The starting design is a nanobody directed at a multicopper oxidase domain-containing protein from the Terrabacteria group.

Target sequence, possibly one domain of the protein: MPTRVADRLERSGLLNATVDATRTITFDDDLTVSPHAFKIDNQTFDHDRVDIRAKLGSVEEWTLVNNTDDEHPFHIHINDFIVTSINGEPVMDPHLQDTAMIPARGRVTIRQRFEDFVGKWVMHCHILGHEDLGMMATVEIVR

Starting nanobody: EVQLVESGGGLVQAGGSLRLSCVASGITLEGNFLAWYRQPPGNERDWVATIHGDITLYADSVKGRFTVSRDNAKNTLYLQMNSLEPEDTATYYCWDERNKIWGQGTLVTVSS

A model of the two together, with the target as the first chain:
């Protein structure tokens, strides 16, 4: 039984990859406005804005920082990632996943390789109410 | 049998319009992250447009001229292409991220 996930992780080389770029991405809310705003990097989603641009073939390590009192399940549509640390503690048995819970007032570090085709994709909080209120961002993969 | 089948390509004069269709069978497109790509002759496959739920995203070269949409009842993805230019000449492919499958492509040729 593969083990499709485990086999893909070994083939990806993520466990020992050289990291080409690092980023810090913040999750915030603004409960002082109506409707409440839910933000990535202090912005709500904009259809016309590219928020992150990454190079095809590169490995990036992102620190996802949750500045809110809510847990946020982070989801990205491009490539699966591994979680390397949670609140500064290394993850001992990482696996490829497309969603990771960011603890309230905490942080998660992920690593991913952008190995599919170029184009624009989205990342977001997987809670529909937060996504609908702006907790989504556009990632463009370029050559 | 799981497949995506594109149709609606053809020869069109610059300034014209075409509507491409991508019909899915064996899978359901609703809720999926779907995209159109195109491969110009002799070149690599380039991204054109993406749809996920109500979110649509476009390559800069087609923004304002192309519209991606989906009809869940017909299990069909569409690409409306207006104000076509010779640079739009390519084989157009649809892509379903969840199932990791491509259509077979439909050729669009835009003449001056």
């Amino acid at each position: 039984m593969p083990t499709r996930v485990a086999d893909r992780l070994e083939r990806s080389g993520l466990l020992n990859a050289t990291v080409d770029a690092t980023r810090t991405i913040t999750f915030d809310d603004d409960l002082t406005v109506s409707p409440h705003a839910f933000k990535i990097d202090n912005q709500t989603f904009d259809h016309d804005r590219v928020d992150i641009r990454a190079k095809l073939g590169s490995v990036e390590e992102w620190t996802l920082v949750n500045n809110t009192d809510d847990e946020h399940p982070f989801h990205i549509h491009i490539n699966d990632f591994i979680v390397t640390s949670i609140n500064g503690e290394p993850v001992m048995d990482p696996h490829l996943q497309d969603t990771a819970m960011i603890p309230a007032r905490g942080r998660v570090t992920i690593r991913q390789r952008f190995e599919d085709f170029v184009g624009k994709w989205v990342m977001h909080c997987h809670i529909l109410g937060h996504e609908d209120l702006g907790m989504m961002a556009t990632v463009e993969i370029v050559r | 049998e799981v497949q995506l089948v594109e149709s609606g390509g053809g020869l069109v004069q610059a300034g014209g319009s075409l509507r491409l269709s991508c019909v899915a069978s064996g899978i359901t497109l609703e809720g999926n992250f779907l995209a159109w790509y195109r491969q110009p002759p002799g070149n690599e496959r380039d991204w054109v447009a993406t749809i996920h739920g109500d979110i649509t995203l476009y390559a800069d070269s087609v923004k304002g001229r192309f519209t991606v949409s989906r009809d869940n009842a017909k299990n069909t993805l569409y690409l409306q292409m207006n104000s076509l230019e010779p640079e739009d000449t390519a084989t157009y492919y649809c892509w379903d991220e969840r199932n990791k499958i491509w259509g077979q492509g439909t050729l669009v040729t835009v003449s001056s």

Numbering is sequential along each chain, with no antibody scheme. The binder's CDR1 and CDR3 meet target His77 and Trp121, while CDR2 lies against target Phe45, Lys120 and Met136. The framework also takes part, covering target Phe117 through Lys120 and forming a salt bridge with target Arg143. All structures and outcomes here are computed predictions, with no affinity measurements behind them.

Each variant is made from, and compared with, the best design so far, called the reference.

## Leu57Asp

Binder Leu57, in CDR2, rests against target Lys120. What happens when Leu57Asp puts a negative charge beside that lysine?

The calculation strongly disfavors it. No reliable pose emerges, so there are no contacts to explain the result, though lost nonpolar packing is a possibility.

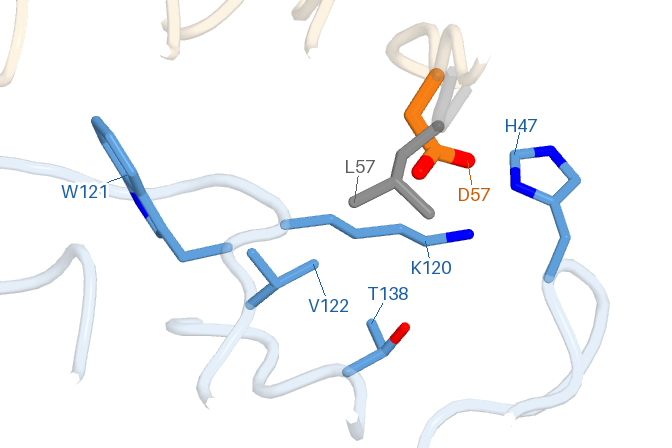
Leu57Asp, with the old side chain gray, the new one orange, and target residues including Lys120, Trp121 and Thr138 blue. Only one of the repeated predictions is pictured each time, with dashes for its possible hydrogen bonds; some don't hold up in repeat predictions, and the text doesn't count them.

## Lys100Arg

Binder Lys100, in CDR3, has no lasting contact with the target. Does Lys100Arg matter?

Predicted affinity is higher, and this variant becomes the reference. Arg100 hydrogen-bonds to the backbone of target Ile78, and binder Phe33, Trp95 and Glu97 now pack against that isoleucine. These gains may outweigh the losses, which include binder Asp60's salt bridge to target Lys120.

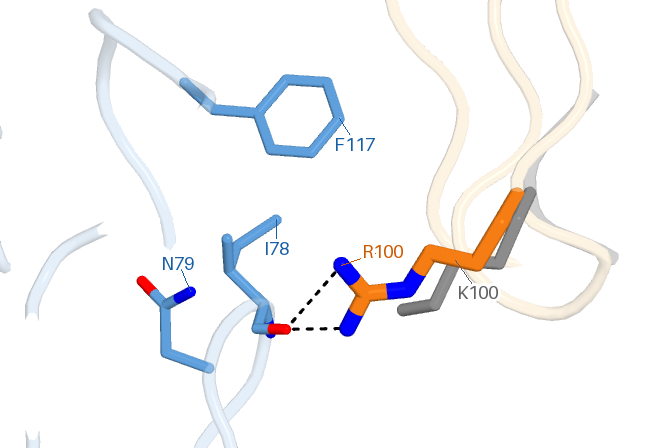
Lys100Arg with target Ile78, Asn79 and Phe117.

## Glu97His

In CDR3, binder Glu97 hydrogen-bonds to target His77 and the Ile78 backbone. How does Glu97His fare?

It is predicted to destabilize the complex. His97 bonds to the backbone of both residues and touches target Trp121, but binder Phe33, Trp95 and Arg100 lose their contacts with target Ile78, which may be the cost.

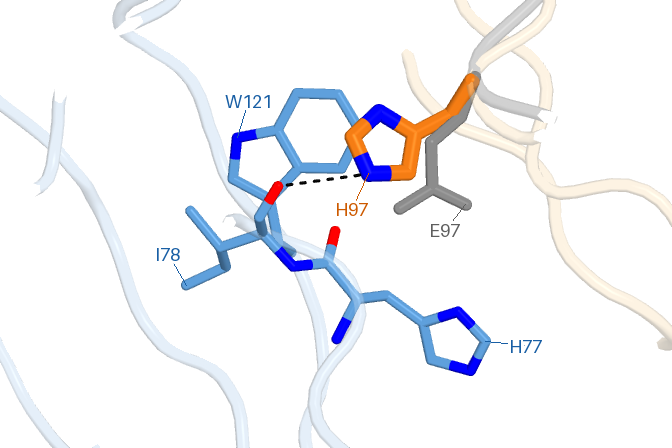
Glu97His with target His77, Ile78 and Trp121.

## Phe33Asp, His52Trp and Trp95Leu

Binder Phe33 (CDR1) touches target His77, Ile78 and Trp121; His52 (CDR2) hydrogen-bonds to target His77; and Trp95 (CDR3) lies on target Ile78 and Phe117. What do Phe33Asp, His52Trp and Trp95Leu do together?

The combination is strongly favored by the calculation, and all three mutations carry forward. Asp33 now hydrogen-bonds to target His77, Trp52 spreads across target His77, Val122, His124 and Met136, and Leu95 stays on target Phe117. Broader packing alongside a polar partner for the histidine plausibly helps, but this variant cannot apportion the credit.

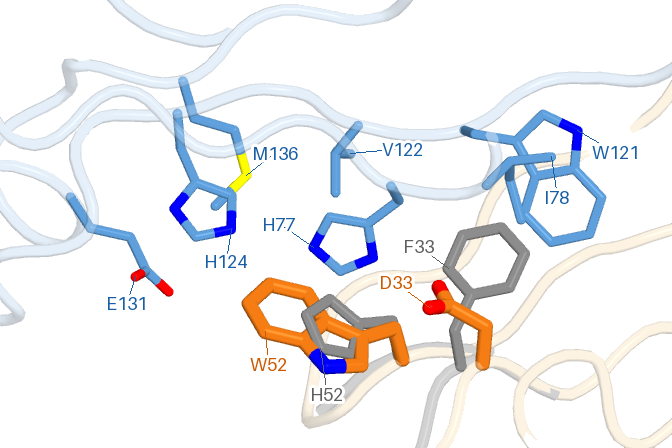
Phe33Asp and His52Trp with target residues including His77, Val122, His124 and Met136.

## Leu95Phe, Glu97Lys and Arg100Gly

Binder Leu95, Glu97 and Arg100 all touch target Phe117. Glu97 also meets target Ile78, and Arg100 now forms a salt bridge with target Asp116. What follows from Leu95Phe, Glu97Lys and Arg100Gly?

Predicted affinity is lower. Phe95 stays on target Phe117 and Lys97 bonds to the backbone of target His77 and Ile78, but Gly100 makes no stable contact and binder Trp102 leaves target Phe117. Losing the arginine may contribute, though its effect is not isolated.

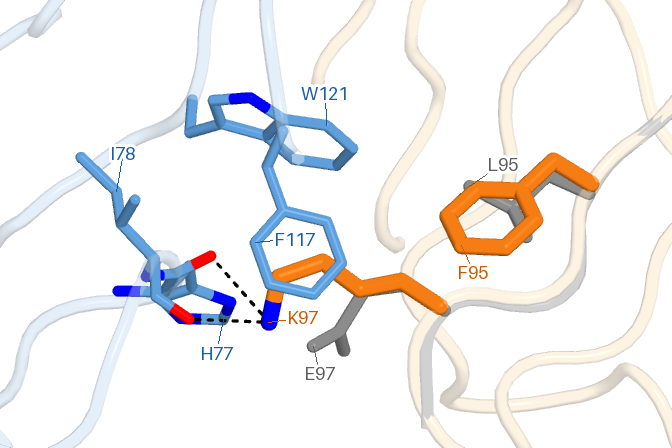
Glu97Lys and Leu95Phe with target His77, Ile78, Phe117 and Trp121.

## Asp54Thr

Binder Asp54, in CDR2, has no consistent target partner. What does Asp54Thr change?

The mutation is predicted to be tolerated, with no clear gain, so the reference stands. Thr54 only grazes target His47, suggesting a peripheral position.

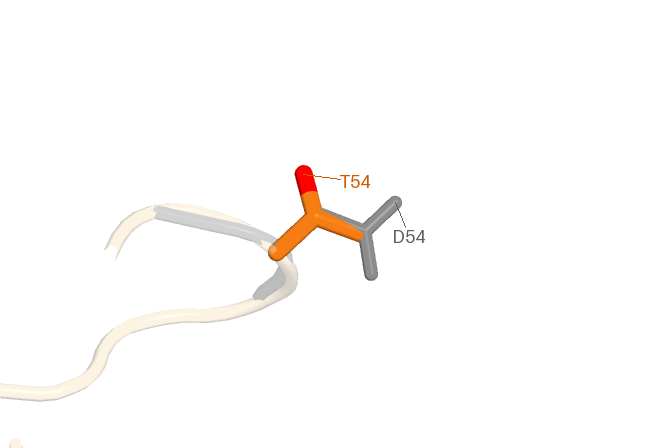
Asp54Thr, with no target residue near enough to draw.

## Trp52Phe

Binder Trp52 covers target His77, Val122, His124 and Met136. How does the smaller ring of Trp52Phe compare?

It is disfavored by the calculation. Phe52 retains target His77 and Val122 but misses His124 and Met136, probably because a single ring cannot span the patch.

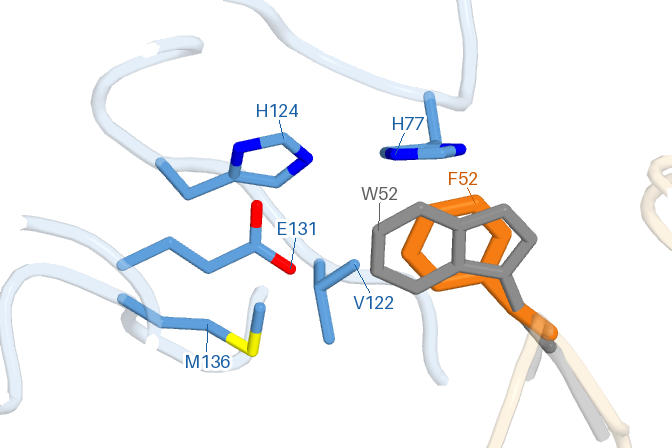
Trp52Phe with target His77, Val122, His124, Glu131 and Met136.

## Ile55Val

Binder Ile55, in CDR2, sits against target Phe45, His47 and Met136. What is the effect of trimming it with Ile55Val?

Predicted affinity is essentially unchanged, and the reference keeps isoleucine. Val55 touches only target Phe45, which suggests that the other contacts add little.

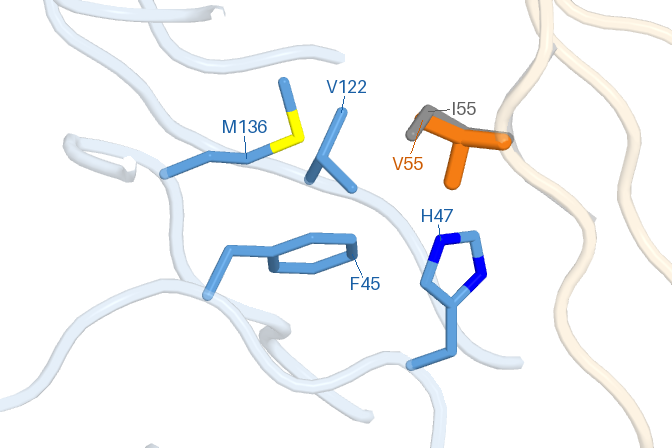
Ile55Val with target Phe45, His47, Val122 and Met136.

## Ile55His

What if Ile55His instead offers a polar ring to target Phe45, His47 and Met136?

This is predicted to be severely damaging. His55 keeps target Met136 but loses Phe45, the contact valine preserves. Binder Thr50 also loses its hydrogen bond to the target Lys120 backbone, and binder Trp52 leaves target His124. The ring seems to fit poorly and disturb the rest of CDR2.

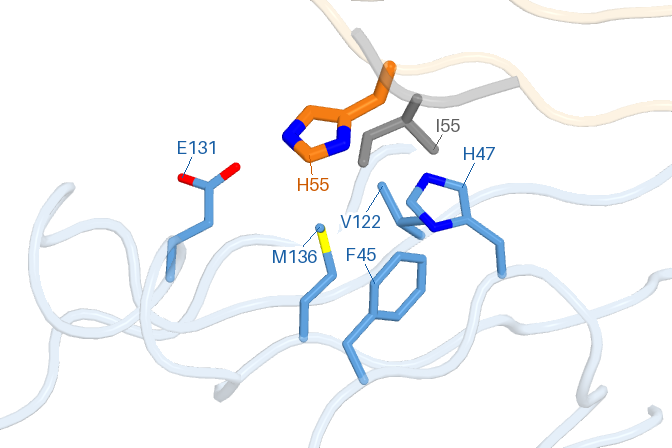
Ile55His with target residues including Phe45, His47 and Met136.

## Asp33Phe

Binder Asp33 hydrogen-bonds to target His77 and touches target Trp121. What happens when Asp33Phe restores the starting residue?

Predicted affinity is much lower. Phe33 packs against target His77, Trp121 and Val122 but cannot supply the hydrogen bond. This reversal isolates position 33, and suggests that with Trp52 in the binder, the target histidine needs a polar partner here more than extra bulk.

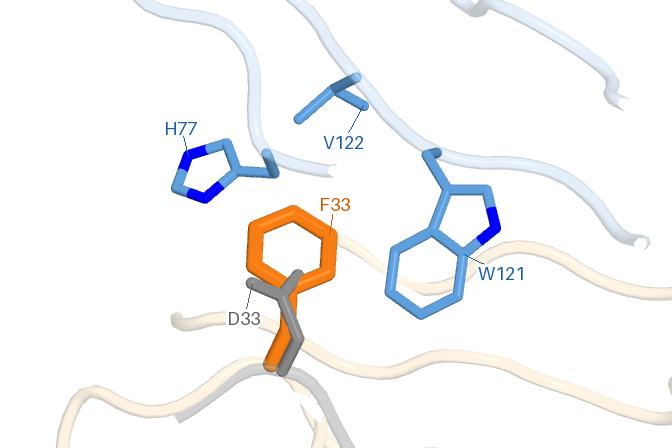
Asp33Phe with target His77, Trp121 and Val122.

## Glu97Leu

Binder Glu97 lies against target Ile78 and Phe117, now without its earlier hydrogen bonds. How does Glu97Leu do?

It is predicted to stabilize the complex and joins the reference. Leu97 keeps both contacts and adds target Trp121, while binder Asp46 gains a salt bridge to target Arg143. A hydrocarbon side chain probably suits this nonpolar patch better than an unpaired carboxylate, which is costly to remove from water.

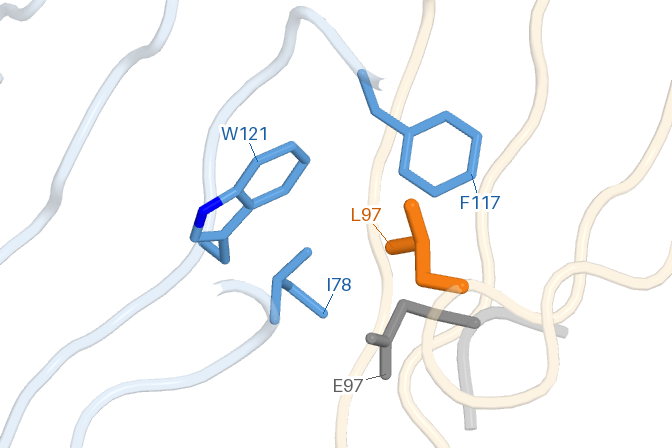
Glu97Leu with target Ile78, Phe117 and Trp121.

## Trp52Arg

Binder Trp52 still spans target His77, Val122, His124 and Met136, with target Glu131 nearby. What does Trp52Arg bring?

The calculation disfavors it. Arg52 forms a salt bridge with target Glu131 but keeps only His77 from the original patch. The charge pair apparently does not repay the lost packing.

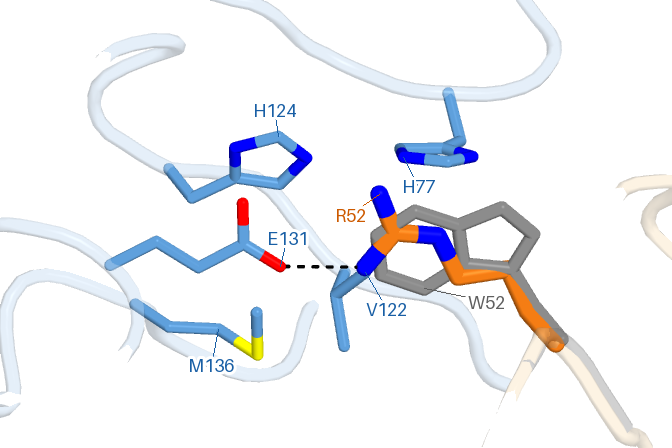
Trp52Arg with target His77, Val122, His124, Glu131 and Met136.

## Thr50Ile

Binder Thr50, in CDR2, hydrogen-bonds to the backbone of target Lys120. How does the complex respond to Thr50Ile?

A large destabilization is predicted. Ile50 touches target Gly119 and Lys120 without the hydrogen bond, and binder Leu97 loses target Trp121. The larger side chain, lacking a hydroxyl, likely leaves a backbone group unsatisfied and crowds the interface.

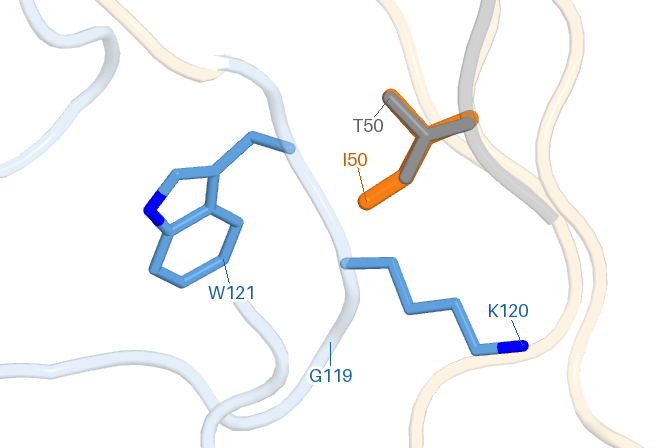
Thr50Ile with target Gly119, Lys120 and Trp121.

## Leu57Phe, Leu97Phe and Arg100Gly

Binder Leu57 touches target Lys120, Trp121 and Thr138; Leu97 touches target Ile78, Phe117 and Trp121; and Arg100 engages target Asp116 and Phe117. What comes of combining Leu57Phe, Leu97Phe and Arg100Gly?

The variant is predicted to be damaging. Both phenylalanines keep the leucines' partners, and Phe57 adds target Val122. However, Gly100 loses the arginine's contacts, and binder Tyr58 loses its backbone hydrogen bond to target Lys120. Either loss could matter, and no single mutation can be blamed.

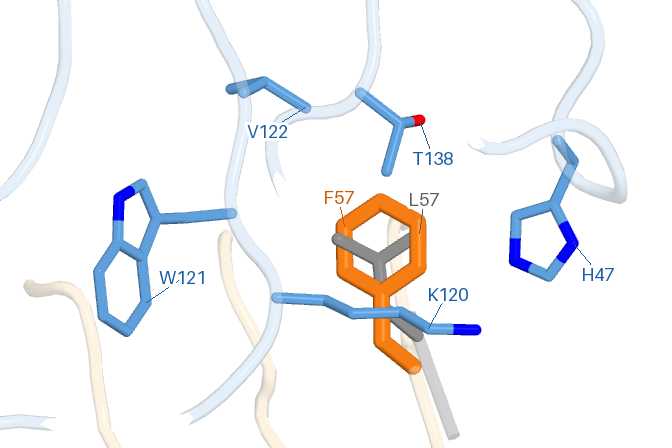
Leu57Phe with target residues including Lys120, Trp121, Val122 and Thr138.

## Tyr58Phe

The backbone of binder Tyr58, in CDR2, hydrogen-bonds to target Lys120. Does Tyr58Phe make a difference?

The calculation is about neutral, and the reference is retained. Phe58 makes the same bond, as expected for an interaction that does not use the side-chain hydroxyl.

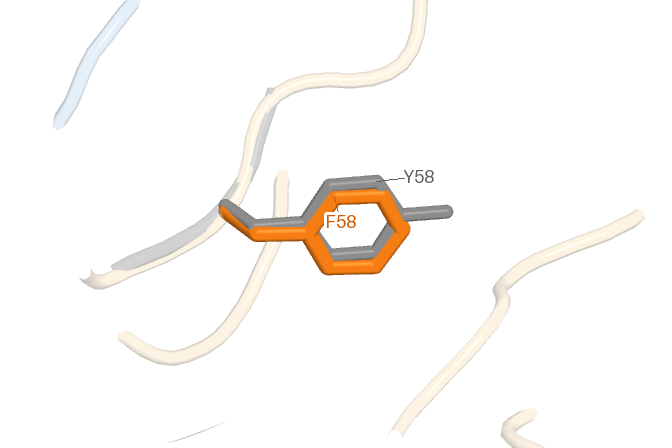
Tyr58Phe, with no target residue close enough to show.

## Leu57Glu

Binder Leu57 lies along target Lys120, Trp121 and Thr138. How does Leu57Glu, with a longer acid than aspartate, fare?

Predicted affinity is lower. Glu57 hydrogen-bonds to target Thr138 and still touches Lys120, but forms no salt bridge and leaves Trp121. Binder Tyr58 also loses its backbone bond. Despite the neighboring lysine, this site appears to prefer a nonpolar side chain.

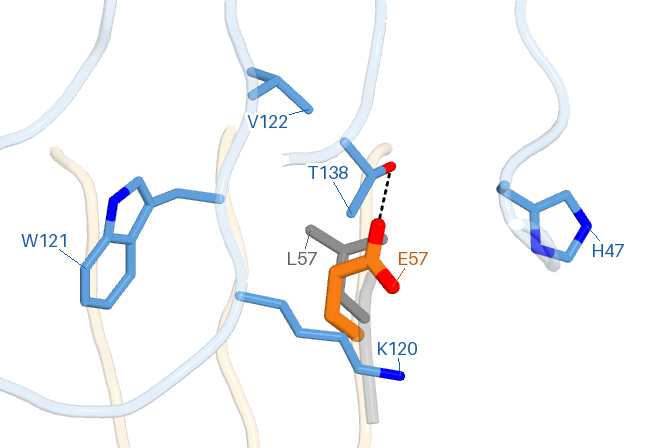
Leu57Glu with target residues including Lys120, Trp121 and Thr138.

## Trp52Gly, Leu95Tyr and Arg100Ser

Binder Trp52 covers target His77, Val122, His124 and Met136. Binder Leu95 and Arg100 meet target Phe117, the arginine also pairing with target Asp116. What do Trp52Gly, Leu95Tyr and Arg100Ser produce?

The set is heavily disfavored by the calculation. Gly52 merely brushes target Trp121, Tyr95 makes only faint contact with target Asp116 and Phe117, and Ser100 replaces the salt bridge with a hydrogen bond. The earlier Trp52 variants make the missing indole a likely contributor, though its share is unknown.

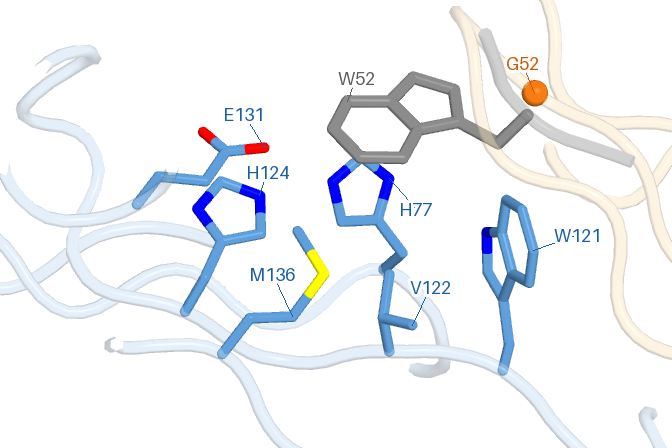
Trp52Gly with target residues including His77, Trp121, His124 and Met136.

## Leu97Ile

Binder Leu97 contacts target Ile78, Phe117 and Trp121. Does moving its branch point with Leu97Ile matter?

The mutation is predicted to destabilize the complex. Ile97 no longer reaches target Trp121, and binder Tyr37 loses its packing against target Val118. Shape seems to count here as well as hydrophobicity.

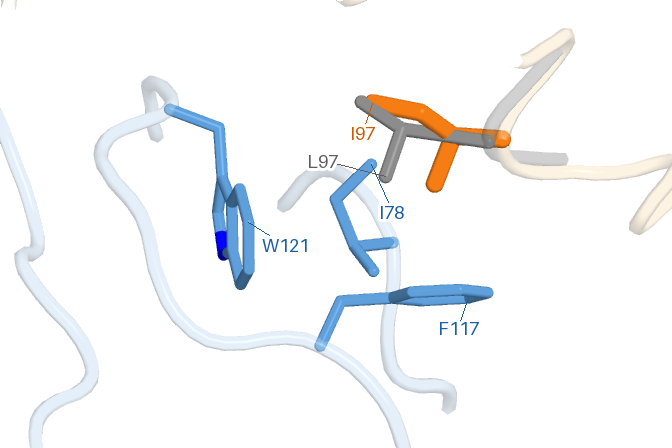
Leu97Ile with target Ile78, Phe117 and Trp121.

## What the predictions favor

The best design overall carries Phe33Asp, His52Trp, Trp95Leu, Glu97Leu and Lys100Arg. Its predicted affinity is much higher than that of the starting design, and its interface is modelled with confidence.

Final sequence: EVQLVESGGGLVQAGGSLRLSCVASGITLEGNDLAWYRQPPGNERDWVATIWGDITLYADSVKGRFTVSRDNAKNTLYLQMNSLEPEDTATYYCLDLRNRIWGQGTLVTVSS

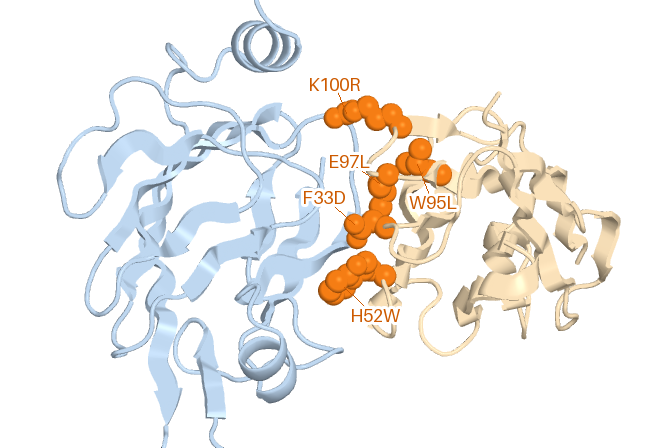
The final complex, with the target pale blue, the binder pale orange, and side chains that differ from the start as orange spheres.

Around target His77, the predictions favor a small hydrogen-bonding partner, aspartate, at binder position 33, together with a broad tryptophan at 52 that reaches target Val122, His124 and Met136. Along target Lys120, they favor threonine at binder position 50 to bond with the backbone and leucine at 57 for packing. Binder position 55 suits isoleucine or valine against target Phe45.

In CDR3, leucine at 97 is the best fit tried for target Ile78, Phe117 and Trp121. Arginine is favored over lysine at 100, where it ends up paired with target Asp116. Binder Leu95 and the framework contacts also line the interface, but are never tested alone.

Conservative or peripheral mutations, such as Tyr58Phe and Asp54Thr, are predicted to be tolerated. The binder changes that the predictions advise against are acids at 57, histidine at 55, isoleucine at 50 or 97, phenylalanine at 33 alongside Trp52, and giving up that tryptophan's packing, even for a salt bridge.